Interviewer: The target is a DUF2087 domain-containing protein from an unclassified Microbacterium, possibly just one domain of it: MSSPRPRGPERFLDSDGRIDRYPAQAAGRLAVLRHVAGRAFSPDTVLRERDVNEQLEPDAPNGDVAVLRRYLVDHGLLRRTASGSEHVRTHE

The starting binder is a nanobody, numbered sequentially along its chain: EVQLVESGGGLVQPGGSLRLSCTASGMISSDDAMGWYRQAPGNQRELAATIISGGIAFYADSVKGRFTISRDKNTVYLQMNSLKPEDTAVYYCHLIKQVSPHEVEEYWGQGTQVTVSS

Structure prediction before any mutation:
């Protein structure tokens, strides 16, 4: 009786919580990307690119970690530090 | 296939302004992310600005308040004001386009040089 339809990013994730597909609409895509960033990184954590890639690898559709990382940057969830060798998760 | 054509780079003095434009040749959605990355000599390519649906924009901390990104259909613009020597870089138009429910494609322009020098 109380089984509401799935509404959040779960409908774009597989049973292991990995991205199955990116939502076409930006609002849904942002929700999926927020889920991934929250799972992969603590706020204000500074990571080298290889550590970012390692954390993202389980979530990357088709194994394309670089695209997932750039999506996170493009959606304001991850930024590259001034030195260019590290990334920081944003608060949003 | 999408091709990105940039224009508007050049040489300016500190404090000056430039406006970059980039047009995508092909079908893109207003939900696709478009923006500008830049690469200074000796550095890795970094985000300068991006725009997504509804005009929501994100900027590198180093350009906030000075750069404004906007989009009209297939064309994205970067208005760069109060330019500083550290803004000197090759600026690349960037697009991530969703081509099917399970597939995205990433596109880069060929780059346009911006030089800020007295």

How does it sit?

Designer: The structures and outcomes here are all computed predictions, not measurements. The nanobody covers the target's helical stretch from Val67 to His75. Its framework residues Tyr37 and Trp108, with CDR3's His94, Ile96 and Glu106, gather around target Arg70, while CDR2 lies by target Asp74 to Gly76. CDR1 and the tip of CDR3 reach the target's Asp20 to Arg29 segment. This design is our initial reference, the best so far.

Interviewer: What does T50S/Q98P do?

Designer: Binder Thr50 rests against target Asp74, and Gln98 hydrogen-bonds to the backbone of target Tyr22 and Ala24. The variant ranks far lower, with no reliable placement. Proline cannot supply glutamine's hydrogen bonds, a plausible cause, though the substitutions aren't separated.

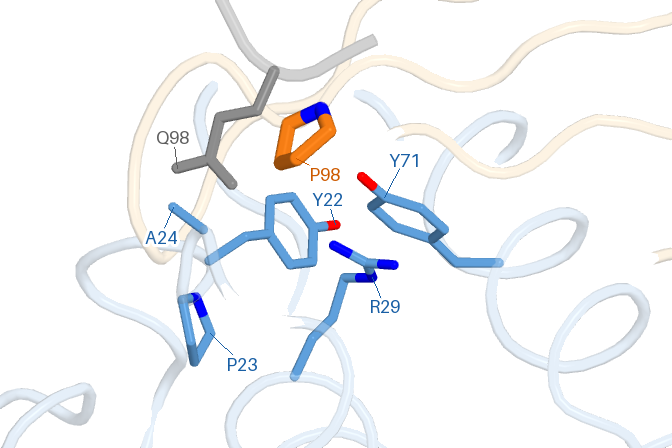
Q98P on the reference pose near target Tyr22 and Ala24, with the old side chain gray, the new one orange and target residues blue. These views use one predicted model apiece and draw its polar contacts as dashes; the text counts only contacts that most of the models share.

Interviewer: And T50S/G55V/H102N?

Designer: Besides Thr50, this changes binder Gly55, which has no steady contact, and His102, which touches target Asp20, Arg21 and Asn62. It ranks far lower, and its position is uncertain. Valine might strain CDR2 where glycine bends easily, but the contacts identify no cause.

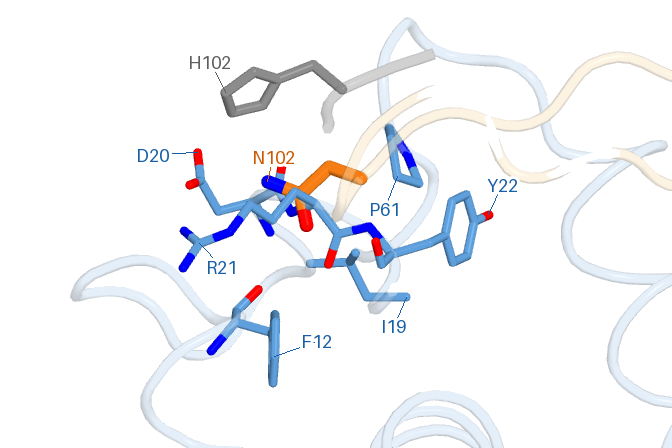
H102N on the reference pose near target Asp20 and Arg21.

Interviewer: What about T50S/F58L/I96R?

Designer: Along with Thr50, it replaces binder Phe58, lying against target His75 and Gly76, and Ile96, nestled among target Val67, Arg70 and Tyr71. The ranking is far lower, without a dependable pose. Arginine would bring positive charge to a largely nonpolar spot beside Arg70.

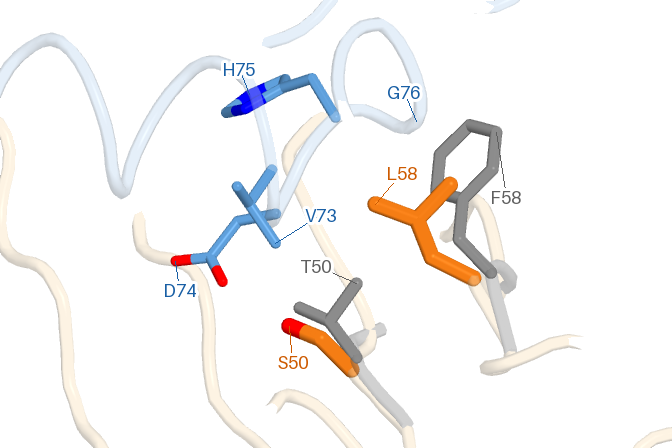
F58L and T50S on the reference pose near target Val73 to Gly76.

Interviewer: How does T50Y/F58K fare?

Designer: These CDR2 residues together cover target Asp74 to Gly76. The variant ranks far lower and finds no convincing fit. Tyrosine may be too bulky against Asp74, and lysine lacks phenylalanine's flat face.

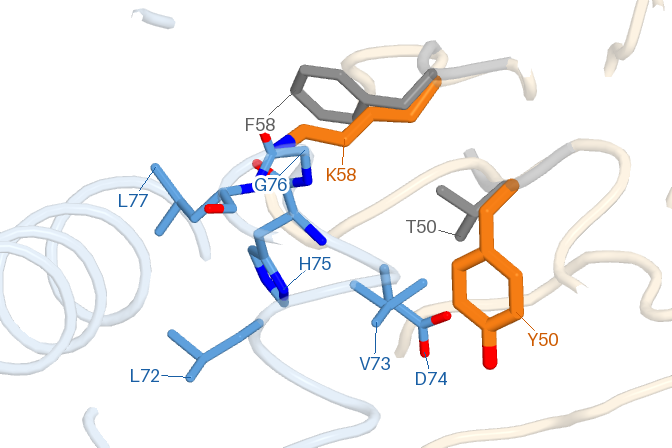
F58K and T50Y on the reference pose near target Asp74 to Gly76.

Interviewer: Take A33D/H102F.

Designer: Binder Ala33 grazes target Arg29, Asp74 and His75, while His102 hydrogen-bonds to the backbone of target Asp20. This ranks far lower, with the docking unresolved. Asp33 might repel Asp74, and a phenyl ring offers no hydrogen bond.

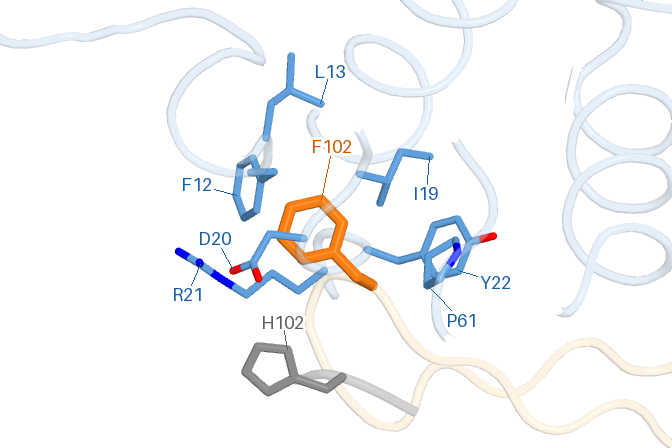
H102F on the reference pose near target Asp20 and Arg21.

Interviewer: What happens with D31L/I52V?

Designer: Binder Asp31 touches target Gln25 and hydrogen-bonds to the Ala26 backbone, while its own backbone bonds to target Arg29. Ile52 only brushes target His75. The pair ranks far lower, with no trustworthy pose. Aspartate suits the exposed backbone amides at a helix's start, which leucine cannot satisfy.

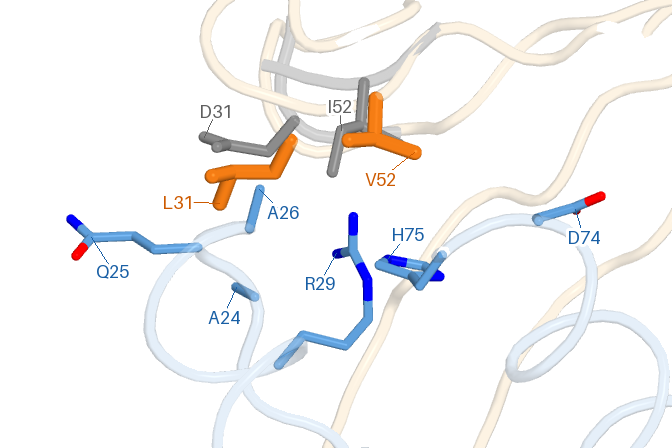
D31L and I52V on the reference pose near target Ala26 and His75.

Interviewer: And D31G/A33G/S53V?

Designer: Asp31 and Ala33 make the contacts just described, and binder Ser53 skims target Ala26. The variant ranks far lower and has no clear placement. The glycines remove the carboxylate and may loosen CDR1, while valine could crowd Ala26.

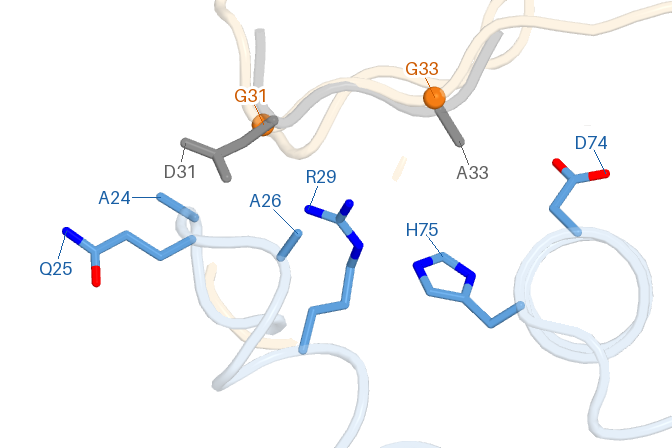
D31G and A33G on the reference pose near target Ala26, Arg29 and Asp74.

Interviewer: What does D32R/H94F/I96Q give?

Designer: Binder Asp32 has no steady partner, whereas His94 and Ile96 both lean on target Arg70. It ranks far lower, and the nanobody docks differently. Arg32 forms a salt bridge with target Asp20 and bonds to the Leu13 backbone. Phe94 meets target Glu10, and Gln96 grazes Glu10 and Arg11. These new contacts apparently don't compensate for leaving the original arrangement.

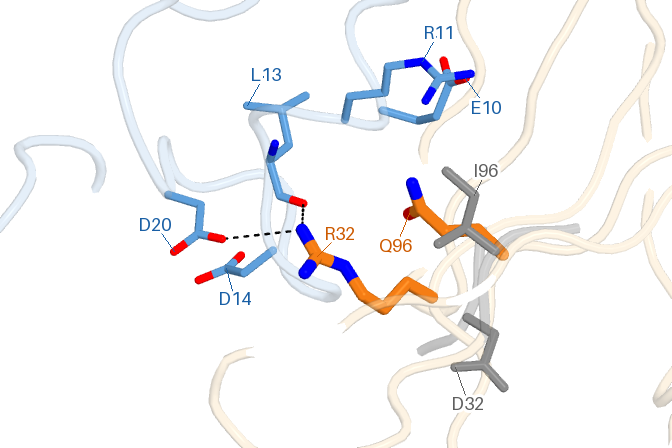
I96Q and D32R, with the old binder laid onto the new pose, near target Glu10, Arg11 and Asp20.

Interviewer: How about D31V/D32T?

Designer: Of these neighboring binder aspartates, only Asp31 steadily engages the target, at Gln25, Ala26 and Arg29. The result ranks far lower, with no settled pose. Losing its side-chain hydrogen bond may matter, as may removing CDR1's negative charge near Arg29.

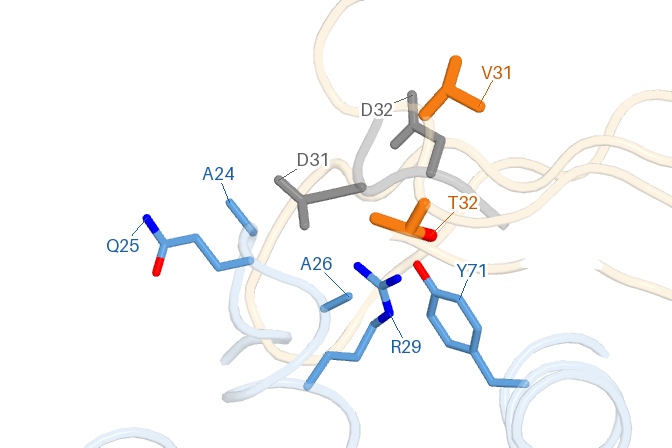
D31V and D32T on the reference pose near target Gln25, Ala26 and Arg29.

Interviewer: And H94M/I96G?

Designer: Both binder residues contact target Arg70, and Ile96 also reaches Val67 and Tyr71. This ranks far lower and cannot be placed reliably. Glycine probably leaves a hole in the middle of the interface.

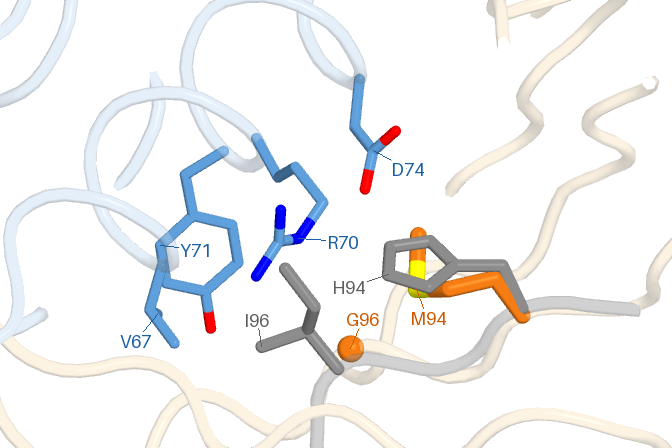
I96G and H94M on the reference pose near target Val67, Arg70 and Tyr71.

Interviewer: What of T50P/S53I?

Designer: Binder Thr50 meets target Asp74, and Ser53 sits at the edge of target Ala26. The variant ranks far lower, its pose in doubt. Proline could distort the strand leading into CDR2, and isoleucine may need more room than there is.

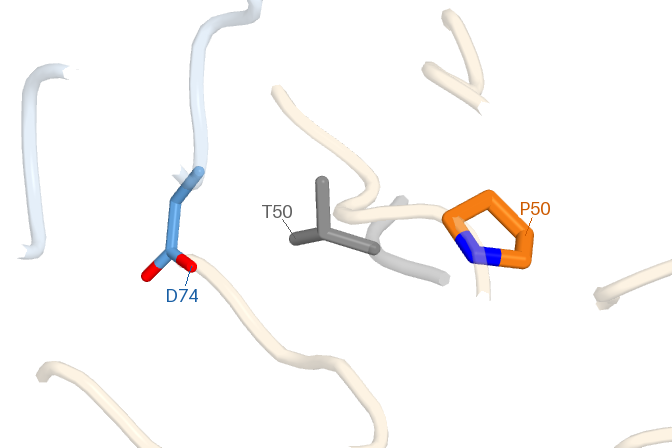
T50P on the reference pose beside target Asp74.

Interviewer: What does T50K/Q98W do?

Designer: It changes the binder's contact with target Asp74 and its hydrogen bonds to target Tyr22 and Ala24. The ranking is far lower, with no credible docking. Lysine could in principle pair with Asp74, but both new side chains may be too large.

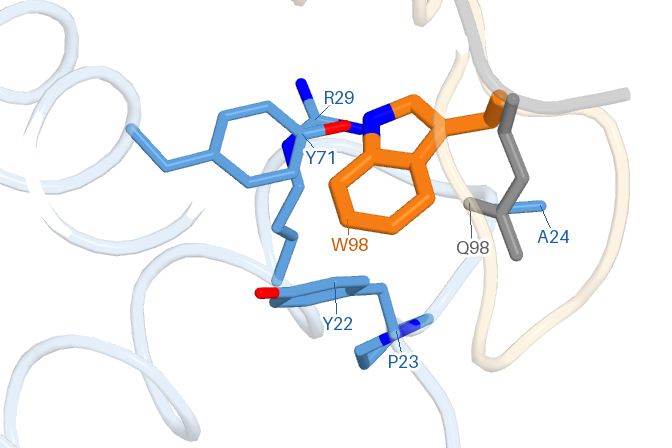
Q98W on the reference pose near target Tyr22 and Ala24.

Interviewer: And T50A/I96R/E106D?

Designer: Besides Thr50 and Ile96, this alters binder Glu106, which touches target Val67 and forms a salt bridge with Arg70. It ranks far lower, leaving the placement uncertain. The shorter aspartate may not reach Arg70, while Arg96 could repel it.

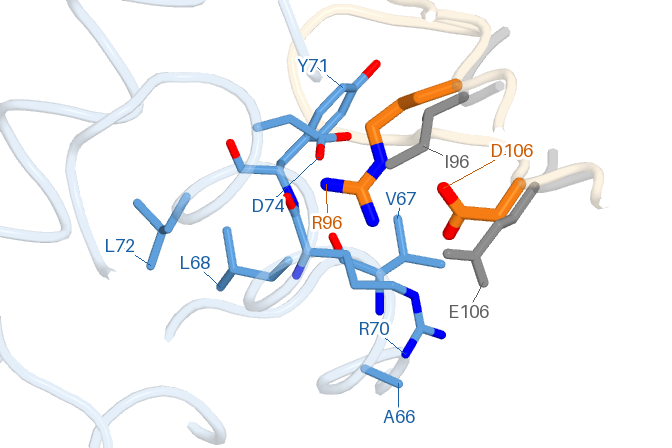
I96R and E106D on the reference pose near target Val67, Arg70 and Tyr71.

Interviewer: How does D31I/S53F come out?

Designer: Both binder residues face target Ala26, Asp31 through a hydrogen bond and Ser53 only lightly. The pair ranks far lower, without a reliable fit. Greasy bulk seems ill suited to this polar helix end.

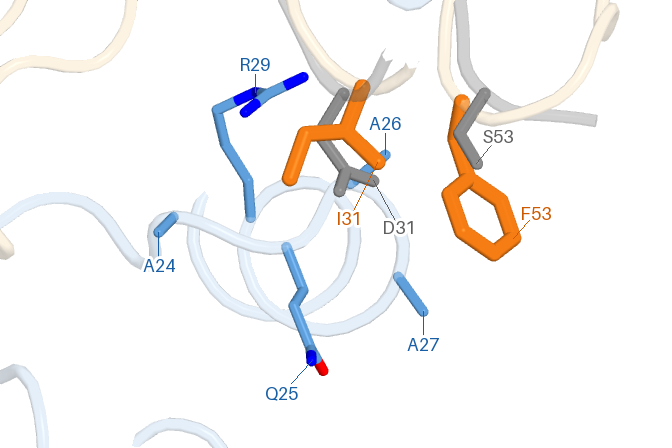
D31I and S53F on the reference pose near target Gln25 and Ala26.

Interviewer: What about Q98L/S100G/E103R?

Designer: Of these CDR3 residues, only Gln98 holds the target steadily, at Tyr22 and Ala24. The variant ranks far lower, and no firm pose emerges. Leucine is similar in size but cannot make the same hydrogen bonds, though the glycine or the charge reversal could also contribute.

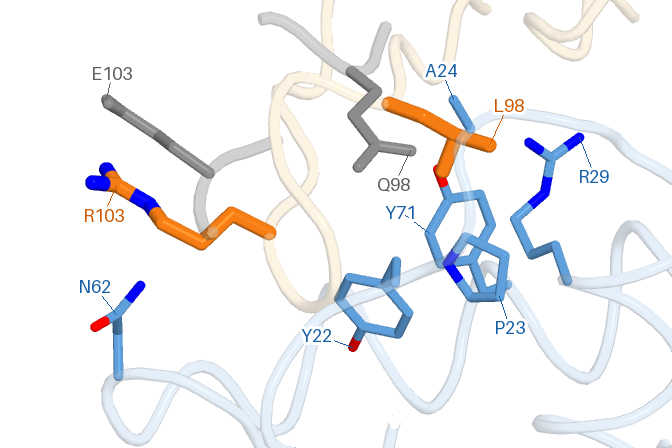
Q98L and E103R on the reference pose near target Tyr22, Ala24 and Asn62.

Interviewer: And H102N/E103N/V104L?

Designer: Binder His102 touches target Asp20, Arg21 and Asn62, Glu103 has no steady contact, and Val104 lies against target Tyr22 and Tyr71. This ranks higher and becomes the reference.

Leu104 keeps both tyrosines and adds target Val67, perhaps filling that hydrophobic patch better. Asn102 loses the hydrogen bond to Asp20 but still touches it, meets target Pro61 and keeps the backbone bond to Asn62. Asn103 brushes Tyr22 and Asn62. Elsewhere, binder Ser53 gains a bond to the Ala26 backbone as Asp31 loses its own, and Tyr37 slips off Arg70. No one substitution can take the credit.

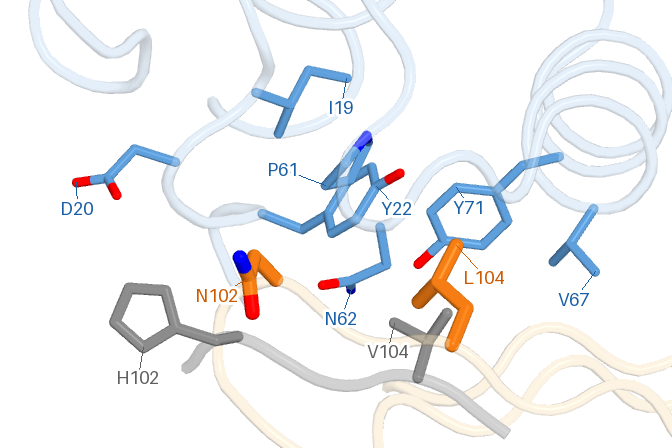
H102N and V104L near target Tyr22, Pro61, Val67 and Tyr71.

Interviewer: From there, what does S53N/I96L/N102Q do?

Designer: Binder Ser53 now bonds to target Ala26, Ile96 contacts Val67, Arg70 and Tyr71, and Asn102 meets Asp20, Pro61 and Asn62. The variant ranks far lower. Asn53 touches Ala26 without the bond, Leu96 loses Val67, and Gln102 trades its partners for target Arg21. Binder Arg45 also loses its backbone bond to target Arg80. These conservative changes seem to loosen the fit in several places at once.

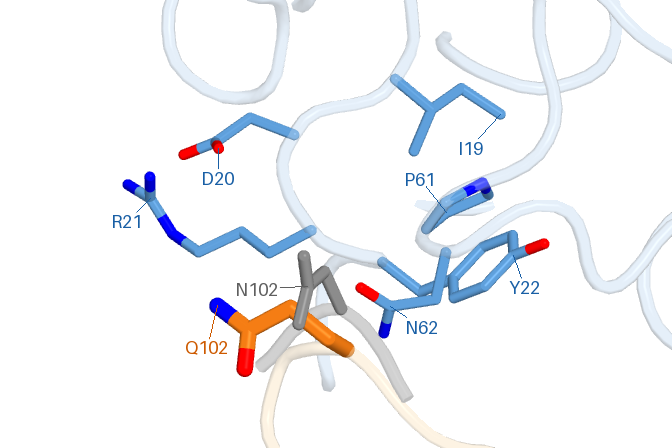
N102Q near target Asp20, Arg21, Pro61 and Asn62.

Interviewer: And T50S/S53G?

Designer: In the reference, binder Thr50 rests on target Asp74 and Ser53 bonds to target Ala26. The variant ranks higher, so both substitutions are carried forward. Ser50 keeps its contact and adds a hydrogen bond to the Asp74 backbone, while Gly53 only skims Ala26. Binder Asp31 regains target Gln25 and its Ala26 bond, and Tyr37 returns to Arg70, although Asn102 leaves Asp20. Smaller side chains may let the binder settle closer. Evidently Ser50 can be accommodated, despite its presence in earlier low-ranking variants.

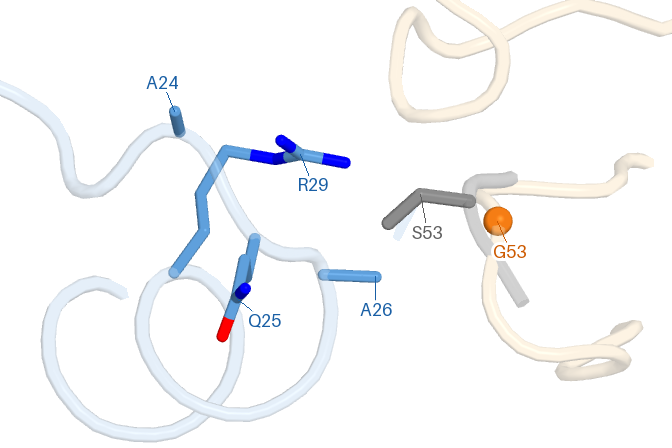
S53G near target Gln25 and Ala26.

Interviewer: What happens with F58Y/Q98P?

Designer: Binder Phe58 covers target His75 and Gly76, and Gln98 bonds to the Tyr22 backbone. The ranking is far lower, with no dependable pose. Proline again removes that bond and constrains CDR3, but tyrosine's added hydroxyl can't be ruled out as a cause.

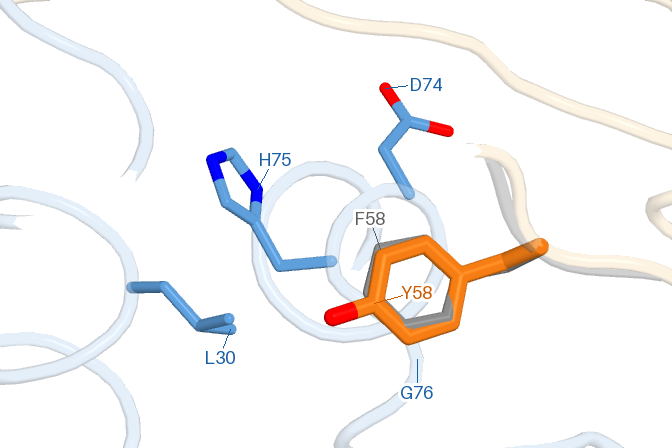
F58Y on the reference pose near target His75 and Gly76.

Interviewer: Which design is best overall?

Designer: The one carrying T50S/S53G/H102N/E103N/V104L, which ranks far higher than the start and has a confidently predicted interface: EVQLVESGGGLVQPGGSLRLSCTASGMISSDDAMGWYRQAPGNQRELAASIIGGGIAFYADSVKGRFTISRDKNTVYLQMNSLKPEDTAVYYCHLIKQVSPNNLEEYWGQGTQVTVSS

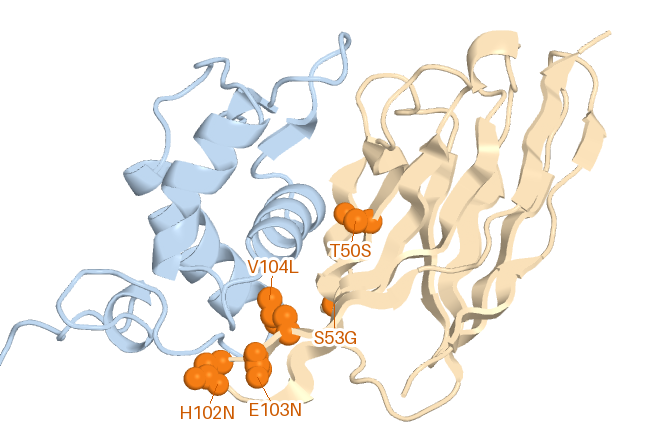
The whole final complex, with the target pale blue, the binder pale orange and the side chains that differ from the start as orange spheres.

Interviewer: So what does this target want from a binder?

Designer: The predictions favor a hydrophobic center ringed by well-placed polar groups. Binder Ile96 and Leu104 cover target Val67 and Tyr71, with Leu104 also reaching Tyr22 and Pro61. Target Arg70 takes a salt bridge from Glu106 and lies against Tyr37 and Trp108, while target Asp74 is hydrogen-bonded by Tyr37, Ser50 and His94.

At the edges, they favor binder Asp31 at the start of the target's Ala26 helix, Gln98 against the Tyr22 backbone and Phe58 over His75 and Gly76. They also favor small residues at binder positions 50 and 53, and asparagines at 102 and 103 near target Asn62.

They disfavor bulk at 50 and 53, nonpolar replacements at 31 and 98, and a cavity or positive charge at 96. Because the substitutions always come in groups, each of these preferences remains an inference.